# Mutating an antibody against an HMA domain-containing protein

Our target was an HMA domain-containing protein from Pseudomonadota.

Target sequence: MPVFRVDDMTCGHCVSTITKALQATDKDAKVTVDLAQHLVMVEPTEASAQELNDAITEAGYTPVPLQAASVVAEPVQQRGCCGCR

Starting antibody Fv, numbered sequentially along each chain: VH: DVQLQESGPSLVKPSQTLSLTCSVTGDSITSDAWSWIRKFPGNRLEYMGFVDQEGNTNYNPSLKSRISITRDTSKNQYYLDLNSVTTEDTATYYCANNRFEYWGQGTLVTVSA VL: DIVLTQSPATLSVTPGNSVSLSCRASQSVDVLLHWYQQKSHESPRLLIKYGNELVSGIPSRFSGSGSGTDFTLSINSVETEDFGMYFCQQIFGRPLTFGGGTKLEIK

A model of the two together, with the target as the first chain:
């Protein structure tokens, strides 16, 4: 099961944005987001772990895969937060 | 650097409410989720619950409706209330961020008649 | 609740020797398991995150391995400052739970 740490996911809007991006990539995937732990867990139906990682990155966040298979995290670029602060 | 410090009474009578404060310095409490953990005599740790970045809470079902975790963002503090305590609630209580990187020093609370 | 069983309950070791501490989960927790050290009169100290990630500032003689249900904390060349309690914690399921601990003591 792909698991990502997303430390720049800081509010419920971030959760919604990430969830929508993952579902757009794999519409039947079960997405579980834990804001308090900064974790995103995905049970995919068709997307690869790399495609899910890329979806989170393209949504403007910095995922770090946790013992995920062949996933390459992008270097961190500071993008604006969702305005929760 | 983020620092946490517990405060409150060290002795509480059975049936009363145990109330503790965690004071946070070095960061805003709205930027993280904050938890309470307790350690019983005999070295058993129990996760009690958290309040998240938006003020939402999640509690250990073993504590059911006895527990309340609240916060005051203007004082940069969060609180534990545990109702209807018994001697089985005697423990050292810790506050920590909910990724467990920062912990308070702990405060021993004894529940005794 | 996900139960974490730590073994052995007590481990006696001569400084300089290496040890391994076990944590077994009642169901898979993926890699979502942390390890803590707690010395007498101190708060828990996070050592290892997510099964194998060494926390900044923790000596490299500490390492973690495993996934799913079986996890191991290893200490190479135990030093006198390492004696104390060690706990595992899972963050996969709610409520979050801790293991019962392993006491590391001088032989």
């Amino acid at each position: 099961m792909p698991v990502f740490r997303v430390d720049d996911m800081t509010c419920g809007h971030c959760v919604s944005t990430i969830t929508k991006a993952l579902q757009a990539t794999d519409k039947d995937a079960k997405v579980t987001v834990d804001l308090a732990q900064h974790l995103v867990m995905v049970e995919p139906t068709e997307a690869s772990a790399q495609e899910l990682n890329d979806a989170i990155t393209e949504a403007g966040y910095t995922p770090v895969p946790l013992q995920a298979a062949s996933v390459v995290a992008e270097p961190v670029q500071q993008r604006g937060c969702c305005g929760c602060r | 650097d983020v620092q946490l410090q517990e405060s409150g009474p060290s002795l509480v009578k059975p049936s009363q409410t145990l109330s503790l404060t965690c004071s946070v310095t070095g960061d805003s409490i709205t930027s993280d989720a904050w938890s309470w953990i307790r350690k019983f005599p005999g070295n058993r740790l129990e996760y009690m619950g958290f309040v998240d970045q938006e003020g939402n809470t999640n509690y250990n079902p073993s504590l059911k409706s006895r527990i309340s975790i609240t916060r005051d963002t203007s004082k940069n503090q969060y609180y534990l209330d545990l109702n209807s305590v018994t001697t089985e609630d005697t423990a050292t209580y810790y506050c920590a961020n909910n990724r467990f990187e920062y912990w308070g020093q702990g405060t021993l609370v004894t529940v005794s008649a | 609740d996900i139960v974490l069983t730590q073994s052995p309950a007590t481990l006696s070791v001569t400084p300089g020797n290496s040890v391994s501490l076990s944590c077994r989960a009642s169901q898979s927790v993926d890699v979502l398991l942390h390890w803590y050290q707690q010395k007498s009169h101190e708060s828990p100290r996070l050592l290892i995150k997510y099964g194998n990630e060494l926390v900044s500032g923790i000596p490299s003689r500490f390492s973690g391995s495993g996934s799913g249900t079986d996890f191991t904390l290893s200490i190479n060349s135990v030093e006198t400052e390492d004696f104390g309690m060690y706990f595992c914690q899972q963050i996969f399921g709610r409520p979050l739970t801790f293991g019962g601990g392993t006491k590391l003591e001088i032989k």

Every structure and binding outcome here was computed rather than measured.

## 1. Heavy Asp52 to His and Arg99 to Ser

Should heavy Asp52 to His and Arg99 to Ser be adopted, the prediction said, the target would be held far more weakly. Arg99 had formed a salt bridge with target Asp7 and leaned on Gln37 and His38, while Asp52 grazed target Leu35. The variant could not be placed reliably, so we cannot apportion blame. The starting design remained the parent sequence.

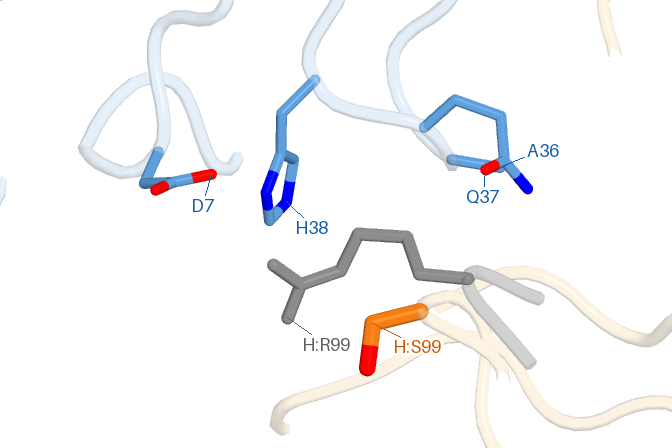
Heavy Arg99 (gray) to Ser (orange), with target Asp7, Gln37 and His38 in blue. These views use one predicted model apiece and draw its polar contacts as dashes; the text follows the consensus of the predictions, so the two can differ.

## 2. Heavy Arg99 to Gly

Basically, heavy Arg99 to Gly pushed predicted binding nowhere, and it was not kept. Glycine retained none of arginine's steady contacts, so even that salt bridge looked dispensable. Simply losing arginine therefore probably did not explain the previous variant.

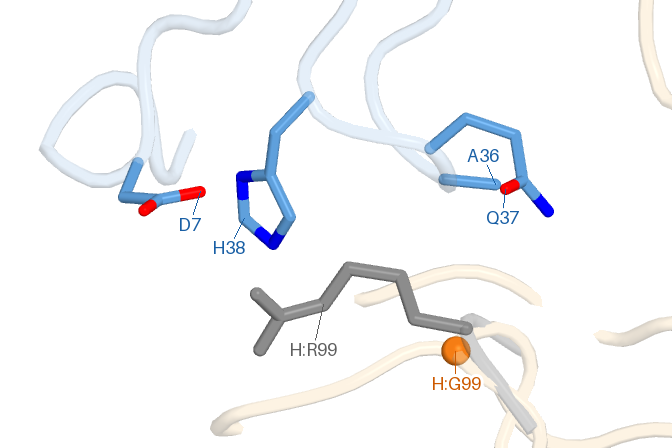
Heavy Arg99 to Gly, with target Asp7, Gln37 and His38.

## 3. Light Asp30 to Glu and Ile91 to Leu

Light Asp30 to Glu and Ile91 to Leu, applied together, yielded predicted binding about equal to that of the parent sequence, which stayed. Asp30 had skimmed target Met1 and Val3; the longer glutamate rested against Met1. Leucine loosened isoleucine's contact with target Gln37, while light Phe92 picked up target Met41. Perhaps these shifts cancelled.

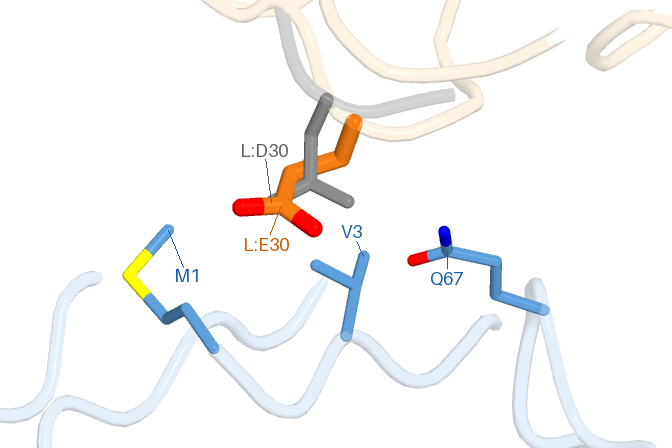
Light Asp30 to Glu, with target Met1, Val3 and Gln67.

## 4. Heavy Glu54 to Asp and Phe100 to Glu

If you changed heavy Glu54 to Asp and Phe100 to Glu, predicted binding went up, and both mutations entered the parent sequence. Their own contacts did not show why: position 54 still met target Cys11 and hydrogen-bonded to the Gly12 backbone, and position 100 still brushed target Gln37.

The benefit may have been indirect. Heavy Asn98 gained contact with target Ala36 and a hydrogen bond to Gln37, and light Asp30 bonded to target Gln67.

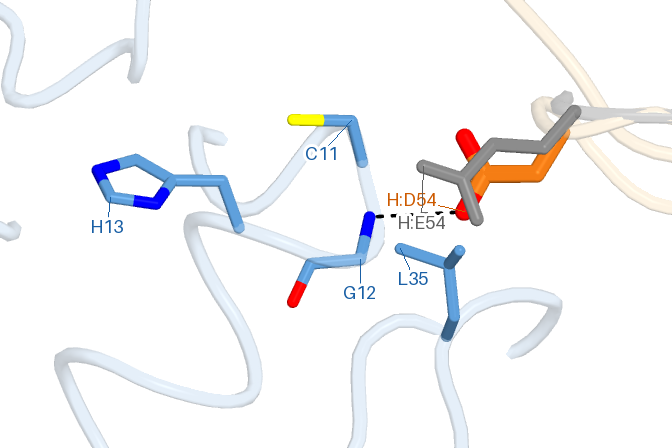
Heavy Glu54 to Asp, with target Cys11 and Gly12.

## 5. Heavy Phe50 to Leu and light Ile91 to Lys

The predicted outcome for heavy Phe50 to Leu with light Ile91 to Lys, against the parent sequence, was a loss, so neither stayed. Leucine preserved the contact with target Ala36. Lysine stayed against target Gln37 and added a hydrogen bond through its own backbone, but heavy Asn98 lost its bonds to that glutamine. A long, charged newcomer may have disturbed this shared site.

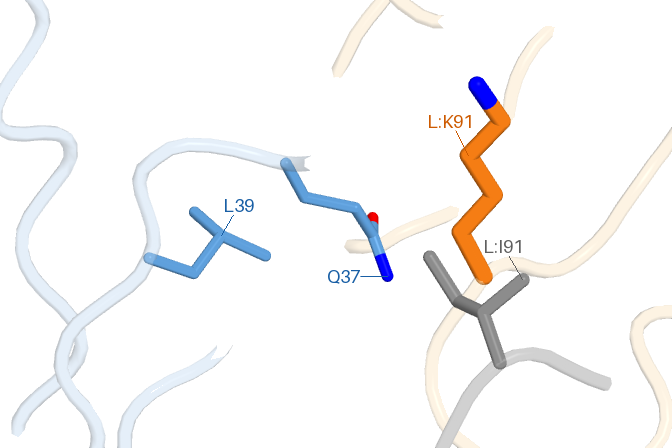
Light Ile91 to Lys, with target Gln37 and Leu39.

## 6. Light Tyr50 to Gly and Glu53 to Asp

Were light Tyr50 to Gly and Glu53 to Asp adopted, the modelled hold on the target would be far weaker; both were discarded. Aspartate maintained the salt bridge to target Arg5. But tyrosine's ring had lain against target Arg5 and Leu66, which glycine hardly reached. That missing surface was the likelier cause, though the mutations were not separated.

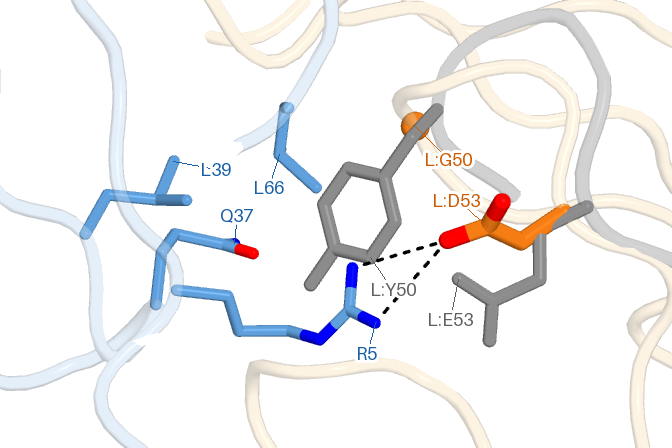
Light Tyr50 to Gly and Glu53 to Asp, with target Arg5 and Leu66.

## 7. Heavy Asn98 to Trp

Basically, heavy Asn98 to Trp pushed predicted binding steeply downward, and asparagine stayed. Tryptophan pressed against target Ala36 and Gln37 but gave up the hydrogen bonds to Gln37, including the one from its own backbone. Its bulk probably displaced the loop, and new polar contacts elsewhere did not compensate.

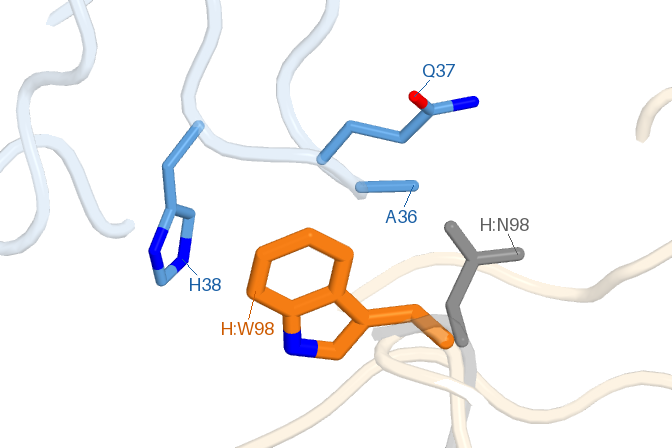
Heavy Asn98 to Trp, with target Ala36 and Gln37.

## 8. Heavy Asp52 to Thr and light Asp30 to Arg

Heavy Asp52 to Thr and light Asp30 to Arg yielded a much looser predicted binder, which was set aside. Threonine lost the faint touch on target Leu35, and arginine traded the hydrogen bond to target Gln67 for contact with Met1. Notice that both variants replacing heavy Asp52 fared badly. It may have supported its loop, although it was never changed alone.

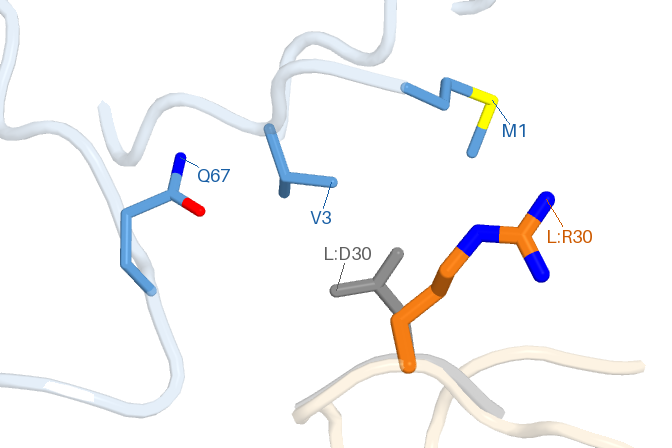
Light Asp30 to Arg, with target Met1 and Gln67.

## 9. Heavy Asp54 to Asn

If you changed heavy Asp54 to Asn, computed binding went down, so aspartate remained. Asparagine still bonded to the backbone of target Gly12 but slipped away from Cys11, and light-chain contacts with target Gln67 and Val3 lapsed. These side chains are nearly the same size, which suggested that the acidic group mattered.

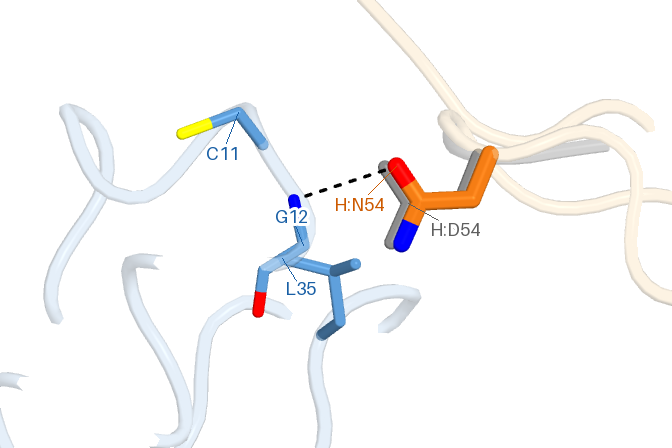
Heavy Asp54 to Asn, with target Cys11 and Gly12 and the old binder overlaid on the new pose.

## 10. Heavy Thr30 to Gln and Gln53 to Phe

For heavy Thr30 to Gln and Gln53 to Phe, the modelled outcome was a loss, leaving the parent sequence unchanged. Position 30 surrendered only a glancing contact with target Arg85. Phenylalanine spread across target Thr10, Leu35 and His38 but could not make glutamine's hydrogen bond to the Leu35 backbone. Broader contact was apparently a poor substitute.

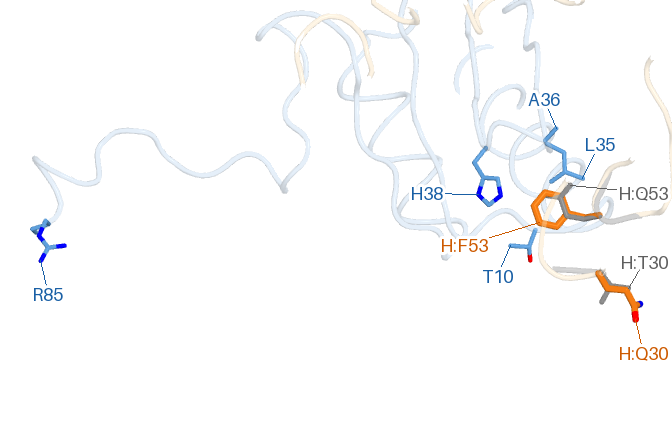
Heavy Gln53 to Phe and Thr30 to Gln, with target Thr10, Leu35, His38 and Arg85.

## 11. Light Leu32 to Ala and Glu53 to Gln

With light Leu32 to Ala and Glu53 to Gln, the target was expected to be held far more weakly, and neither was kept. Leucine had nestled against target Val3 and Leu39, and glutamate had paired with target Arg5. No dependable pose emerged; losing hydrophobic surface, charge or both could have been responsible.

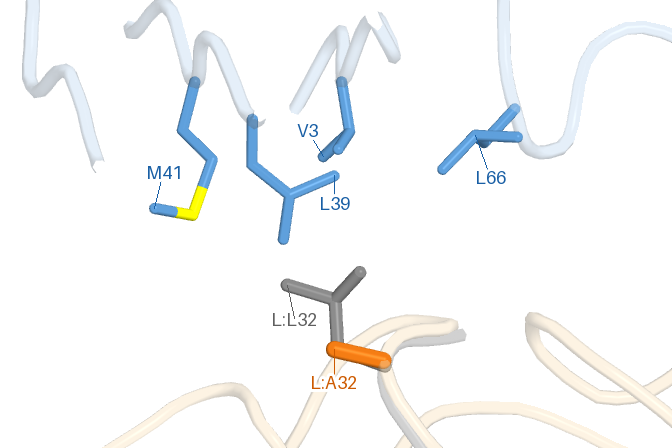
Light Leu32 to Ala, with target Val3 and Leu39.

## 12. Light Leu32 to Tyr

Put simply, light Leu32 to Tyr drove predicted binding far downward, so leucine stayed. Again the complex was too uncertain to read, but here a single mutation was responsible. The hydrophobic patch at target Val3 and Leu39 presumably could not accommodate a larger, hydroxyl-bearing ring.

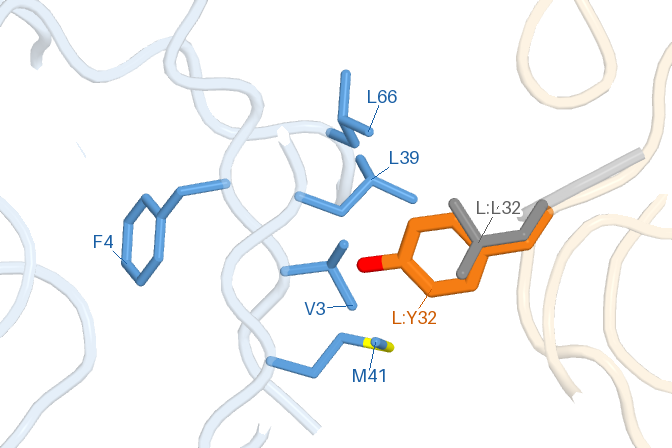
Light Leu32 to Tyr, overlaid on the earlier design's pose, with target Val3 and Leu39.

## 13. Heavy Phe50 to Leu and light Phe92 to Tyr

Heavy Phe50 to Leu and light Phe92 to Tyr yielded a binder predicted to roughly match the parent sequence, which was retained. Leucine again covered target Ala36, while tyrosine kept target Met1 but released Met41. This tolerance made light Lys91 the stronger suspect in variant 5.

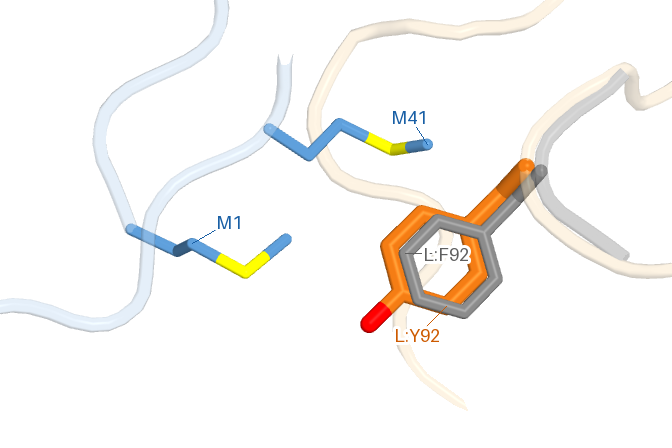
Light Phe92 to Tyr, with target Met1 and Met41.

## 14. Light Asp30 to Ile and Arg94 to Tyr

If you changed light Asp30 to Ile and Arg94 to Tyr, modelled binding went up, and both were carried forward. Isoleucine lay against target Gln67 without aspartate's hydrogen bond. Tyrosine replaced the salt bridge to target Asp34 with a hydrogen bond and close packing. Uncharged groups cost less to pull out of water, which may have helped at either position.

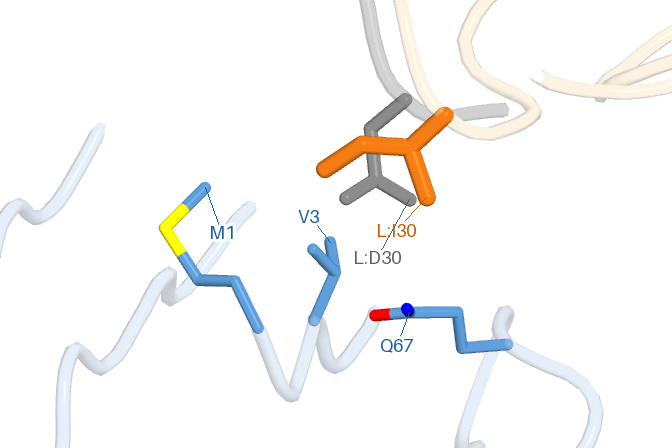
Light Asp30 to Ile, with target Met1, Val3 and Gln67.

## 15. Light Gly51 to Ala

The predicted outcome for light Gly51 to Ala, against the parent sequence, was a wash, and glycine stayed. Neither residue consistently touched the target, so the extra methyl group probably had little to contribute.

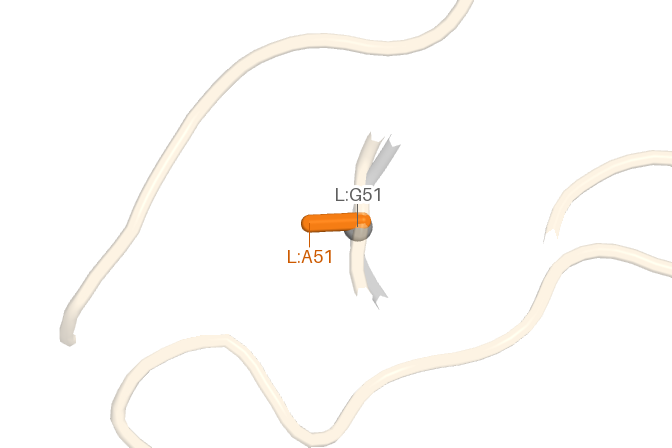
Light Gly51 to Ala, with no target residue near enough to draw.

## 16. Heavy Asn98 to Ser

Should heavy Asn98 to Ser be adopted, the prediction said, the target would be held more tightly, and so it was kept. Serine gave up contact with target Ala36 but preserved its own backbone's hydrogen bond to Gln37. Meanwhile, light Ile30 reached target Met1. A smaller residue may have let the antibody settle better, consistent with tryptophan's poor showing.

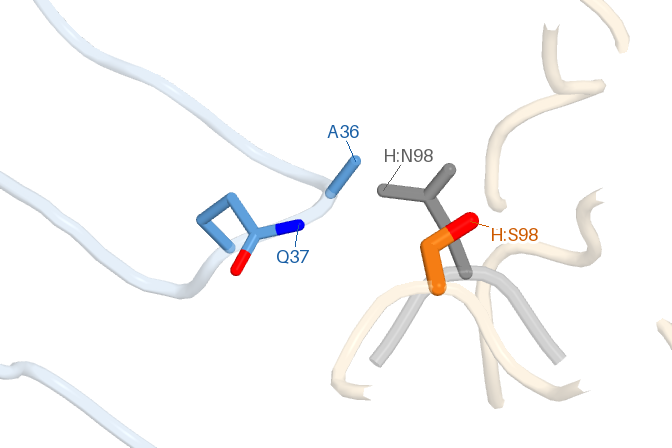
Heavy Asn98 to Ser, with target Ala36 and Gln37.

## What this target wants from a binder

The best design combined heavy Glu54 to Asp, Asn98 to Ser and Phe100 to Glu with light Asp30 to Ile and Arg94 to Tyr. It was predicted to bind far better than the start, through a confidently modelled interface.

Final sequence: VH: DVQLQESGPSLVKPSQTLSLTCSVTGDSITSDAWSWIRKFPGNRLEYMGFVDQDGNTNYNPSLKSRISITRDTSKNQYYLDLNSVTTEDTATYYCANSREEYWGQGTLVTVSA VL: DIVLTQSPATLSVTPGNSVSLSCRASQSVIVLLHWYQQKSHESPRLLIKYGNELVSGIPSRFSGSGSGTDFTLSINSVETEDFGMYFCQQIFGYPLTFGGGTKLEIK

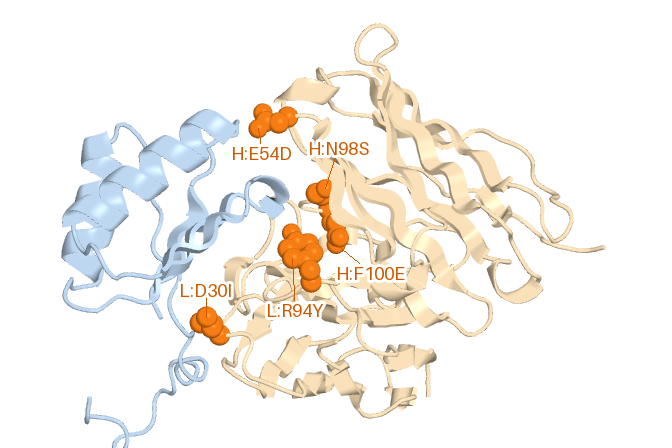
The final complex, with the target pale blue, the binder pale orange and the mutated side chains as orange spheres.

On the heavy chain, the predictions favored a small residue at 98, its backbone bonded to target Gln37; an acid at 54, beside target Cys11 and Gly12; and probably a hydrogen-bonding side chain at 53 for the backbone of target Leu35. Heavy Arg99 appeared expendable.

On the light chain, they favored a medium-sized hydrophobic residue at 32, against target Val3 and Leu39. Paired mutations suggested keeping an aromatic at 50 and an acid at 53 around target Arg5, and combining isoleucine at 30, near target Met1 and Val3, with tyrosine at 94 against target Asp34.

They argued against bulky rings at heavy 98 or light 32 and against neutralizing heavy 54. More tentatively, they disfavored replacing heavy Asp52 or putting positive charge at light 30 or 91.